Q: The target is tRNA 2-thiouridine synthesizing protein A from Rhodobacterales, with this sequence: MTAGAEIDARGLLCPLPVLRLRKALLSLSPGARAVLIATDPAAIIDVPHFCAEAGHRLLGMQDRPDGARAYTVQRGPDPSPDIQTDMTP

The starting minibinder is: SKEFKRLEKRFPEAAKIEYEIADKMSLKEFERIVKVHQEHVDEMPRLIKEMEKNGDDPEDIQFVKDFHKDMTLFLKFVKKMHELKKAQ

Co-folded model of the target and the binder:
Amino acid sequence: MTAGAEIDARGLLCPLPVLRLRKALLSLSPGARAVLIATDPAAIIDVPHFCAEAGHRLLGMQDRPDGARAYTVQRGPDPSPDIQTDMTP
Amino acid sequence: SKEFKRLEKRFPEAAKIEYEIADKMSLKEFERIVKVHQEHVDEMPRLIKEMEKNGDDPEDIQFVKDFHKDMTLFLKFVKKMHELKKAQ
């Protein structure tokens, strides 16, 4: 629907933060936003990579006062784009 | 190198983002992140075995297997990018 998700992945190490992000995004509608909160320094490589490969959009990264980083991600379209493109109408 | 160009073309969007990220941090900060990333990639086979032993969701296990393969390749790209940044 329209509800976003916040995924607390503080203390988790690669690949666990993106695994949780993936699971959360699968329960959301295309266009919905999720925020991954992670402390793993590798997440700055993992999250953009995951988004690029899965077709999601990384909207931004924000440092938090507690030392974590928040990654705002927008769920991309469903995985069958050739069915939902110009060939449908 | 030829392998670097192949890796860059395999991950075209991720590579663009990583160039931008690497440009915005110090060499020391980038070095630290690369070391942490390598450690995590090296641990993924053990994590996969633990997940299988624990009976974790097969879809989660398959994701981690696929992510390990992709990250093994992408980390080669990231390390080469680090070498180029170091030469500056």

A: Every structure and outcome here is computed, so all statements about binding are predictions rather than measurements.

Q: What does Arg10Lys + Ala14Phe + Glu18Trp + Phe67Trp do to the binder? Arg10 pairs with target Glu53, Ala14 touches His49, Glu18 touches Ile45, and Phe67 lies against Pro15 and Asp46.

A: Predicted binding is reduced. Lys10 keeps the salt bridge, both tryptophans keep the old partners, and Phe14 also reaches Ile45 and Pro48. Binder Phe11 loses target His49 and Glu53, so the added bulk may disturb the fit.

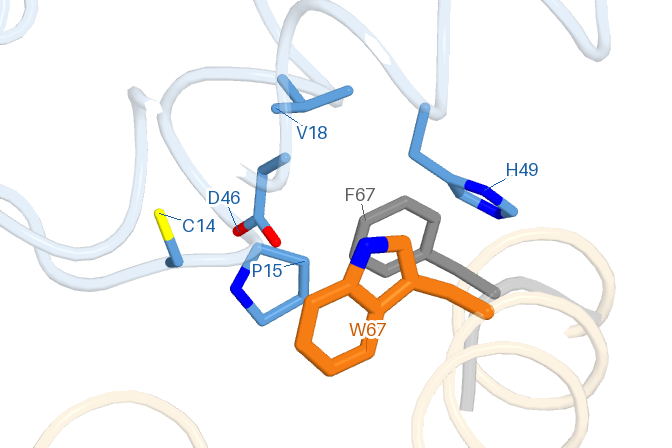
Phe67Trp near target Pro15 and Asp46, with the old side chain gray, the new one orange and target residues blue. In every panel, a dashed line is a polar contact in that particular model; the discussion ignores those that don't recur across predictions.

Q: And Glu13Asn + Asp60Leu + Asp70Asn + Phe74Tyr? Glu13 grazes target Ala52, Asp60 meets Leu19 and pairs with Lys23, Asp70 sits near the like-charged Glu53, and Phe74 covers Ile45 and His49.

A: This mutant scores below the start. Tyr74 keeps its partners and Asn70 removes the like charge, but Leu60 cannot pair with Lys23, which may be the larger effect.

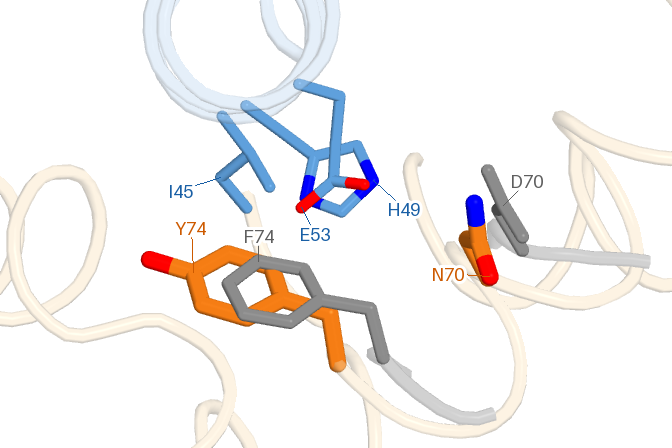
Phe74Tyr and Asp70Asn with target Ile45, His49 and Glu53.

Q: What about Arg10Lys + Phe11Tyr? Arg10 has its salt bridge to target Glu53, and Phe11 rests on His49 and Glu53.

A: Predicted binding is essentially unchanged. Neither new residue holds a steady contact, suggesting that these interactions are dispensable or offset by small gains elsewhere.

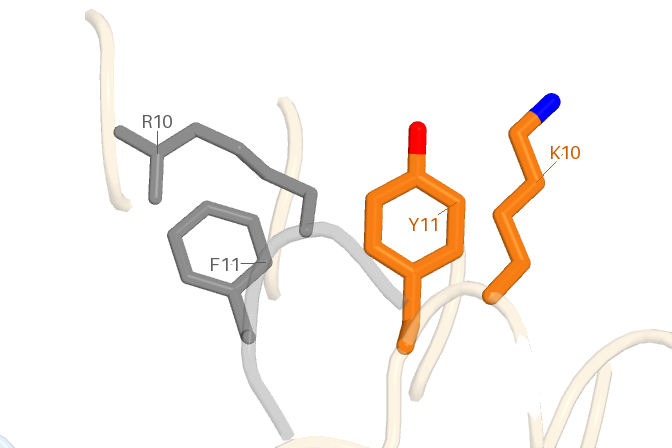
Phe11Tyr and Arg10Lys, with the old binder overlaid on the new pose.

Q: In the binder's fourth helix, Phe63 sits against target Val18, Leu19, Arg22 and Phe50, and Met71 against His49. How does Phe63Leu + Met71Ser fare?

A: It scores far below the start. Leu63 no longer reaches Val18 or Phe50, and Ser71 only brushes His49. Both side chains shrink, probably leaving hydrophobic surface poorly covered.

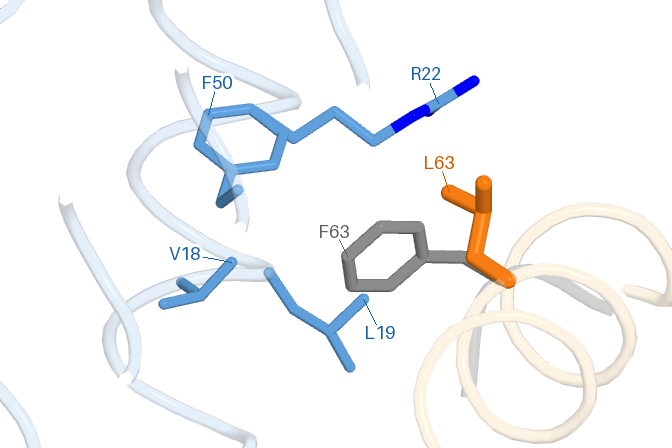
Phe63Leu with target Val18, Leu19, Arg22 and Phe50.

Q: What of Glu18Lys + Phe67Tyr, where Glu18 touches target Ile45 and Phe67 meets Pro15 and Asp46?

A: The calculation rates it about level with the start. Lys18 loses contact, while Tyr67 stays on Pro15 and hydrogen-bonds to Asp46. The hydroxyl seems to be tolerated, though the pair brings no net gain.

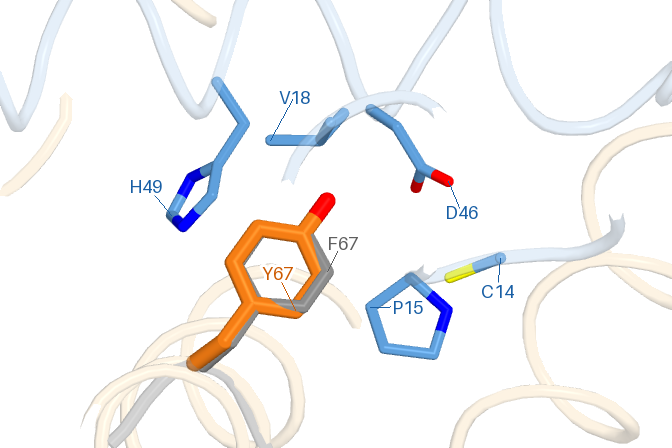
Phe67Tyr near target Pro15 and Asp46.

Q: Gln38Arg + His40Asn changes the third helix. Gln38 has no steady contact, while His40 touches target Leu13 and Cys14 and hydrogen-bonds to Asp40. What happens?

A: Predicted binding is improved, and this becomes the working design. Asn40 keeps the hydrogen bond with a smaller side chain, and binder Glu13, Glu18 and Val36 gain contacts with target Ala52, Pro48 and Ala42, respectively. The binder may settle more closely, though Arg38 could contribute without touching the target.

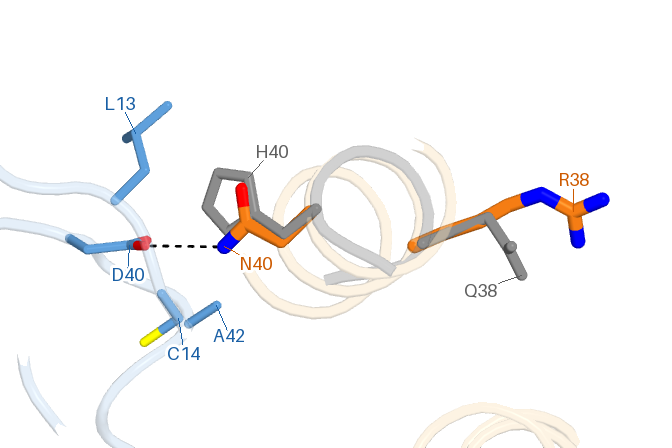
His40Asn and Gln38Arg with target Leu13, Cys14, Asp40 and Ala42.

Q: How about Ile21Leu + Val36Glu + His37Glu + Leu47Pro? Ile21 touches target Ile44 and Met61, Val36 touches Pro41 and Ala42, and Leu47 touches Pro15 and Leu16. His37 meets Ala42 and Ile45 and hydrogen-bonds to Asp46.

A: The calculation disfavors it against the working design. Contacts with Met61 and Leu16 drop away from the mutated positions, Glu36 loses Ala42, and Glu37 puts negative charge beside Asp46. Proline may also strain the helix, so no single cause stands out.

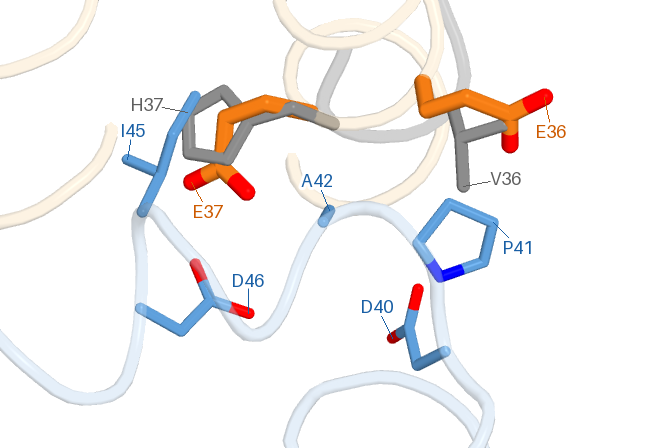
His37Glu and Val36Glu near target Pro41, Ala42, Ile45 and Asp46.

Q: And Glu13Lys + His37Asp? Glu13 now rests on target Ala52, and His37 has the contacts just described.

A: There is little change in predicted binding. Lys13 only grazes Ala52, and Asp37 gives up Ile45 and the hydrogen bond while sitting near Asp46. The contacts do not explain this tolerance, but it cautions against blaming Glu37 alone earlier.

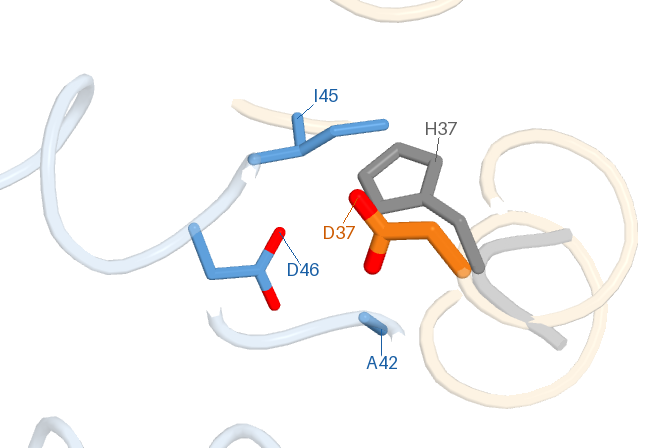
His37Asp with target Ala42, Ile45 and Asp46.

Q: What comes of Ala14Val + Asp60Glu? Ala14 touches target His49, and Asp60 lies against Leu19 and Lys23, pairing with the lysine.

A: It scores below the working design. Val14 still meets His49, and Glu60 keeps the salt bridge but loses the close packing. Either larger side chain may nudge the binder out of position.

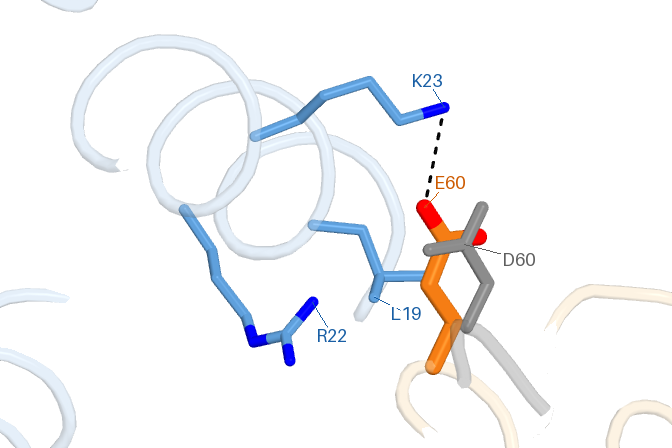
Asp60Glu with target Leu19, Arg22 and Lys23.

Q: Phe11, in a binder loop, touches target His49 and Glu53, and Val64 touches Pro15. How does Phe11Leu + Val64Glu do?

A: Predicted binding is sharply reduced. Leu11 has no lasting contact, and Glu64 lies against Pro15 and Leu19. Placing a carboxylate on that hydrophobic surface is probably costly.

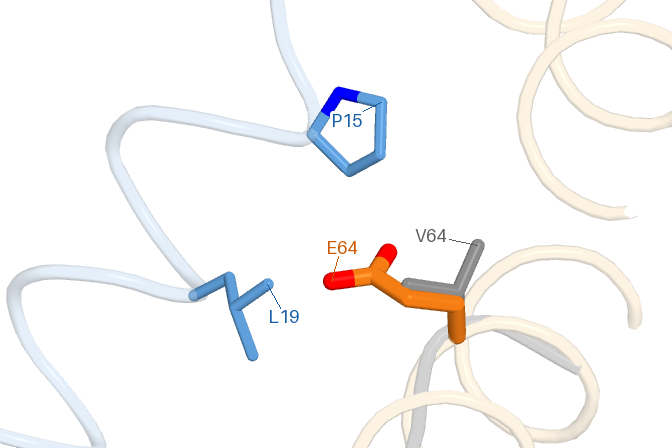
Val64Glu with target Pro15 and Leu19.

Q: And Phe11Leu + Glu13Thr, with Phe11 as before and Glu13 against target Ala52?

A: This pair is disfavored, though less heavily. Neither new residue holds onto the target. Since Tyr11 loses its contacts without an overall penalty, an aromatic ring here may matter for the binder's own shape. The milder drop also fits an extra cost from Glu64 in the previous mutant.

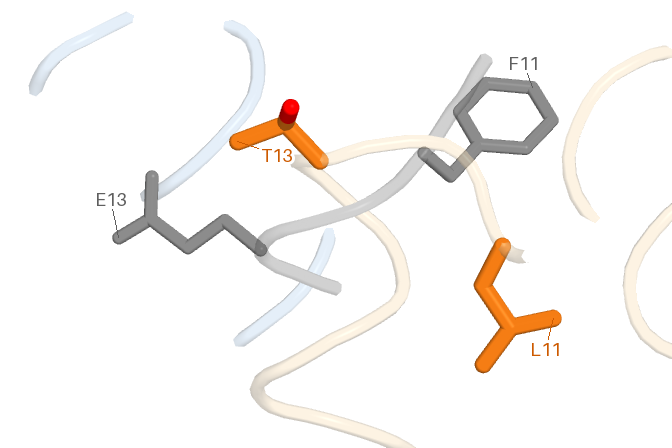
Phe11Leu and Glu13Thr, with the old binder superimposed on the new pose.

Q: What does Phe4Leu + Ile33Thr + Val36Ala + Val41Ile give? Phe4 and Val41 make no steady contact, Ile33 touches target Ile44 and Ile45, and Val36 touches Pro41 and Ala42.

A: It scores above the working design and replaces it. Thr33 and Ala36 keep the same partners, Leu4 and Ile41 stay off the target, and binder Glu29 gains a salt bridge to target Arg69. Smaller side chains may let the third helix sit better, but no mutation is tested alone.

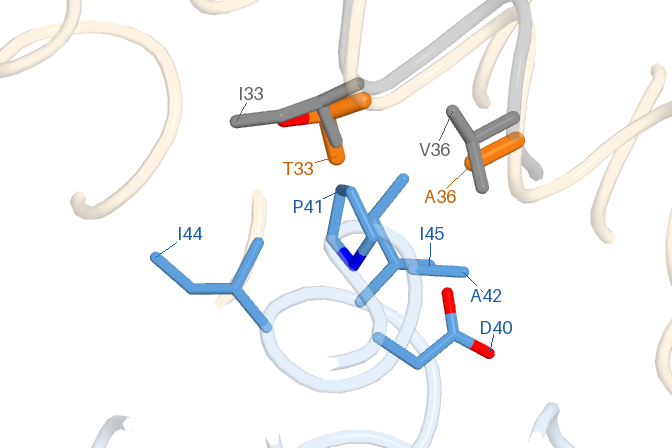
Ile33Thr and Val36Ala near target Pro41, Ala42, Ile44 and Ile45.

Q: In the second helix, Glu18 touches target Ile45 and Tyr19 has no stable contact. What about Glu18Thr + Tyr19Arg?

A: The calculation favors it, so both mutations join the working design. Thr18 only skims Ile45, Arg19 stays clear of the target, and some neighboring contacts disappear. The contacts do not explain the gain, though a less negative binder might suit the acidic target surface nearby.

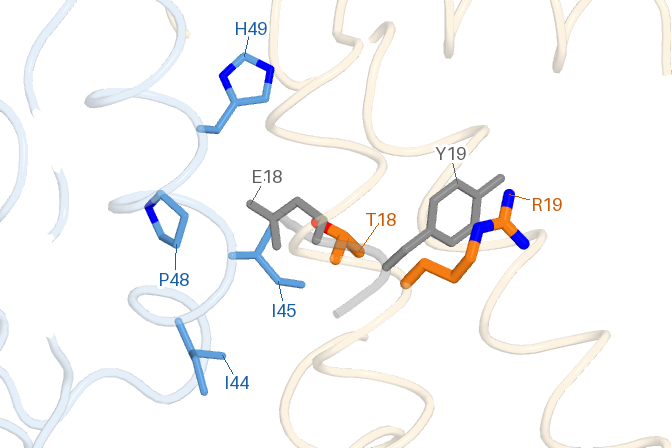
Glu18Thr and Tyr19Arg with target Ile44, Ile45, Pro48 and His49.

Q: And Met25Phe + Phe63Tyr? Met25, in a loop, touches target Ile44, and Phe63 meets Val18, Leu19, Arg22 and Phe50.

A: Predicted binding holds roughly steady, and the working design stays. Phe25 lightly touches Ile44 and Arg69, while Tyr63 keeps its partners apart from Phe50. Retaining the ring seems to preserve most of the fit.

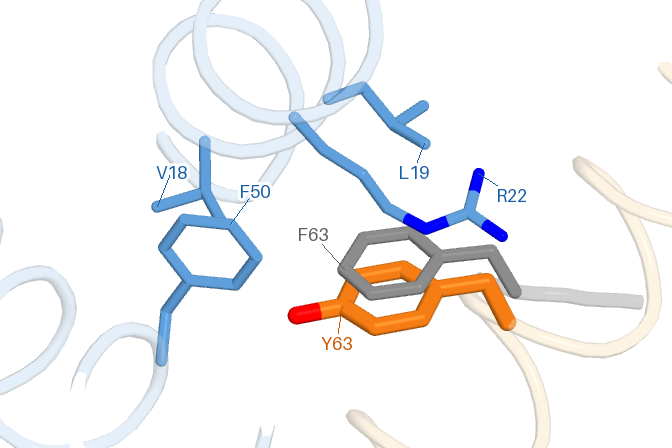
Phe63Tyr with target Val18, Leu19, Arg22 and Phe50.

Q: How does Arg32Lys + Thr33Ile + His37Pro + Asn40Arg fare? Arg32 grazes target Pro41, and Thr33 and His37 touch Ile45. His37 hydrogen-bonds to Asp46, while Asn40 touches Cys14 and hydrogen-bonds to Asp40.

A: The mutant falls below the working design. Arg40 forms a salt bridge with target Asp40, but Lys32 loses contact, Ile33 shifts to Ile44, and Pro37 cannot donate a hydrogen bond. A proline within the helix, or renewed bulk at 33 and 40, may outweigh the new charge pair.

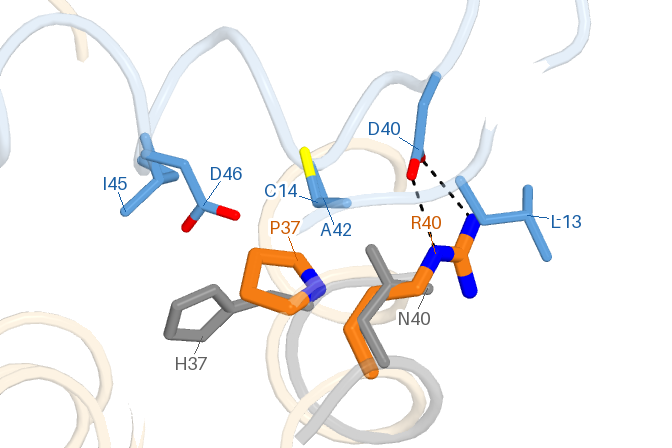
Asn40Arg and His37Pro near target Cys14, Asp40, Ile45 and Asp46.

Q: What about Phe63Leu + Val64Ile? Phe63 spans target Val18, Leu19, Arg22 and Phe50, and Val64 sits on Pro15.

A: Predicted binding is reduced. Ile64 keeps Pro15, but Leu63 again misses Val18 and Phe50. That repeated loss suggests leucine is too small for this site.

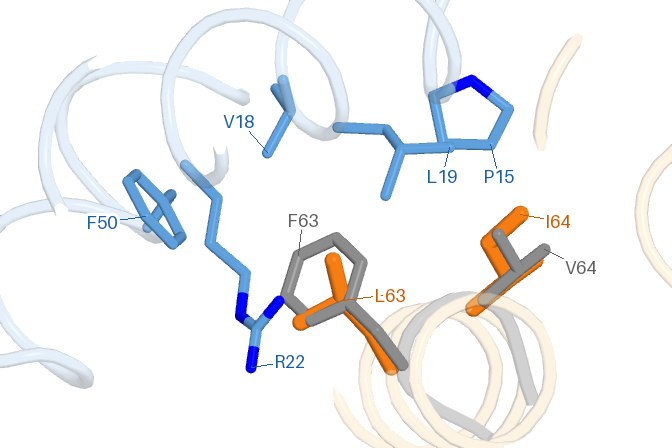
Phe63Leu and Val64Ile near target Pro15, Val18, Leu19 and Phe50.

Q: Which design is best overall?

A: The one carrying Phe4Leu + Glu18Thr + Tyr19Arg + Ile33Thr + Val36Ala + Gln38Arg + His40Asn + Val41Ile. It scores far above the start, with a confidently predicted interface: SKELKRLEKRFPEAAKITREIADKMSLKEFERTVKAHRENIDEMPRLIKEMEKNGDDPEDIQFVKDFHKDMTLFLKFVKKMHELKKAQ

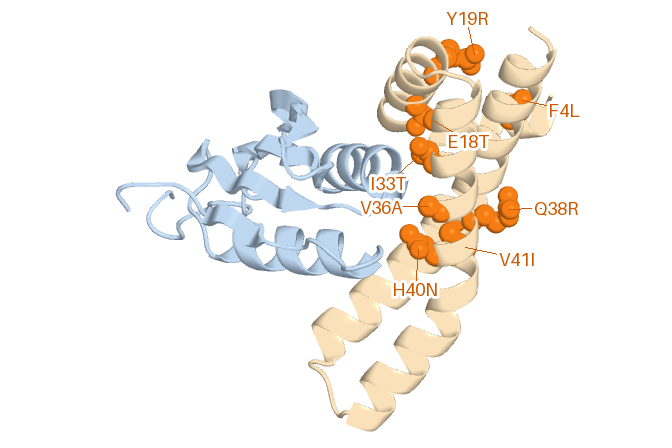
The final complex, with the target pale blue, the binder pale orange and side chains that differ from the start as orange spheres.

Q: What does this target want from a binder?

A: The predictions favor hydrophobic coverage from the binder's fourth helix: an aromatic at 63 against target Val18, Leu19 and Arg22, valine at 64 and phenylalanine or tyrosine at 67 over Pro15, and Met71 and Phe74 along His49. Binder Asp60 supplies a short acidic partner for target Lys23.

On the third helix, they favor compact residues: Thr33 by target Ile45, Ala36 by Pro41 and Ala42, and Asn40 hydrogen-bonding to Asp40. Binder His37 bonds to target Asp46 but appears replaceable.

The disfavored mutants suggest avoiding leucine at binder positions 11 and 63, charge at 64, extra bulk at 14, replacement of Asp60, and proline in the third helix. Because mutations always come in groups, each of these preferences is an inference.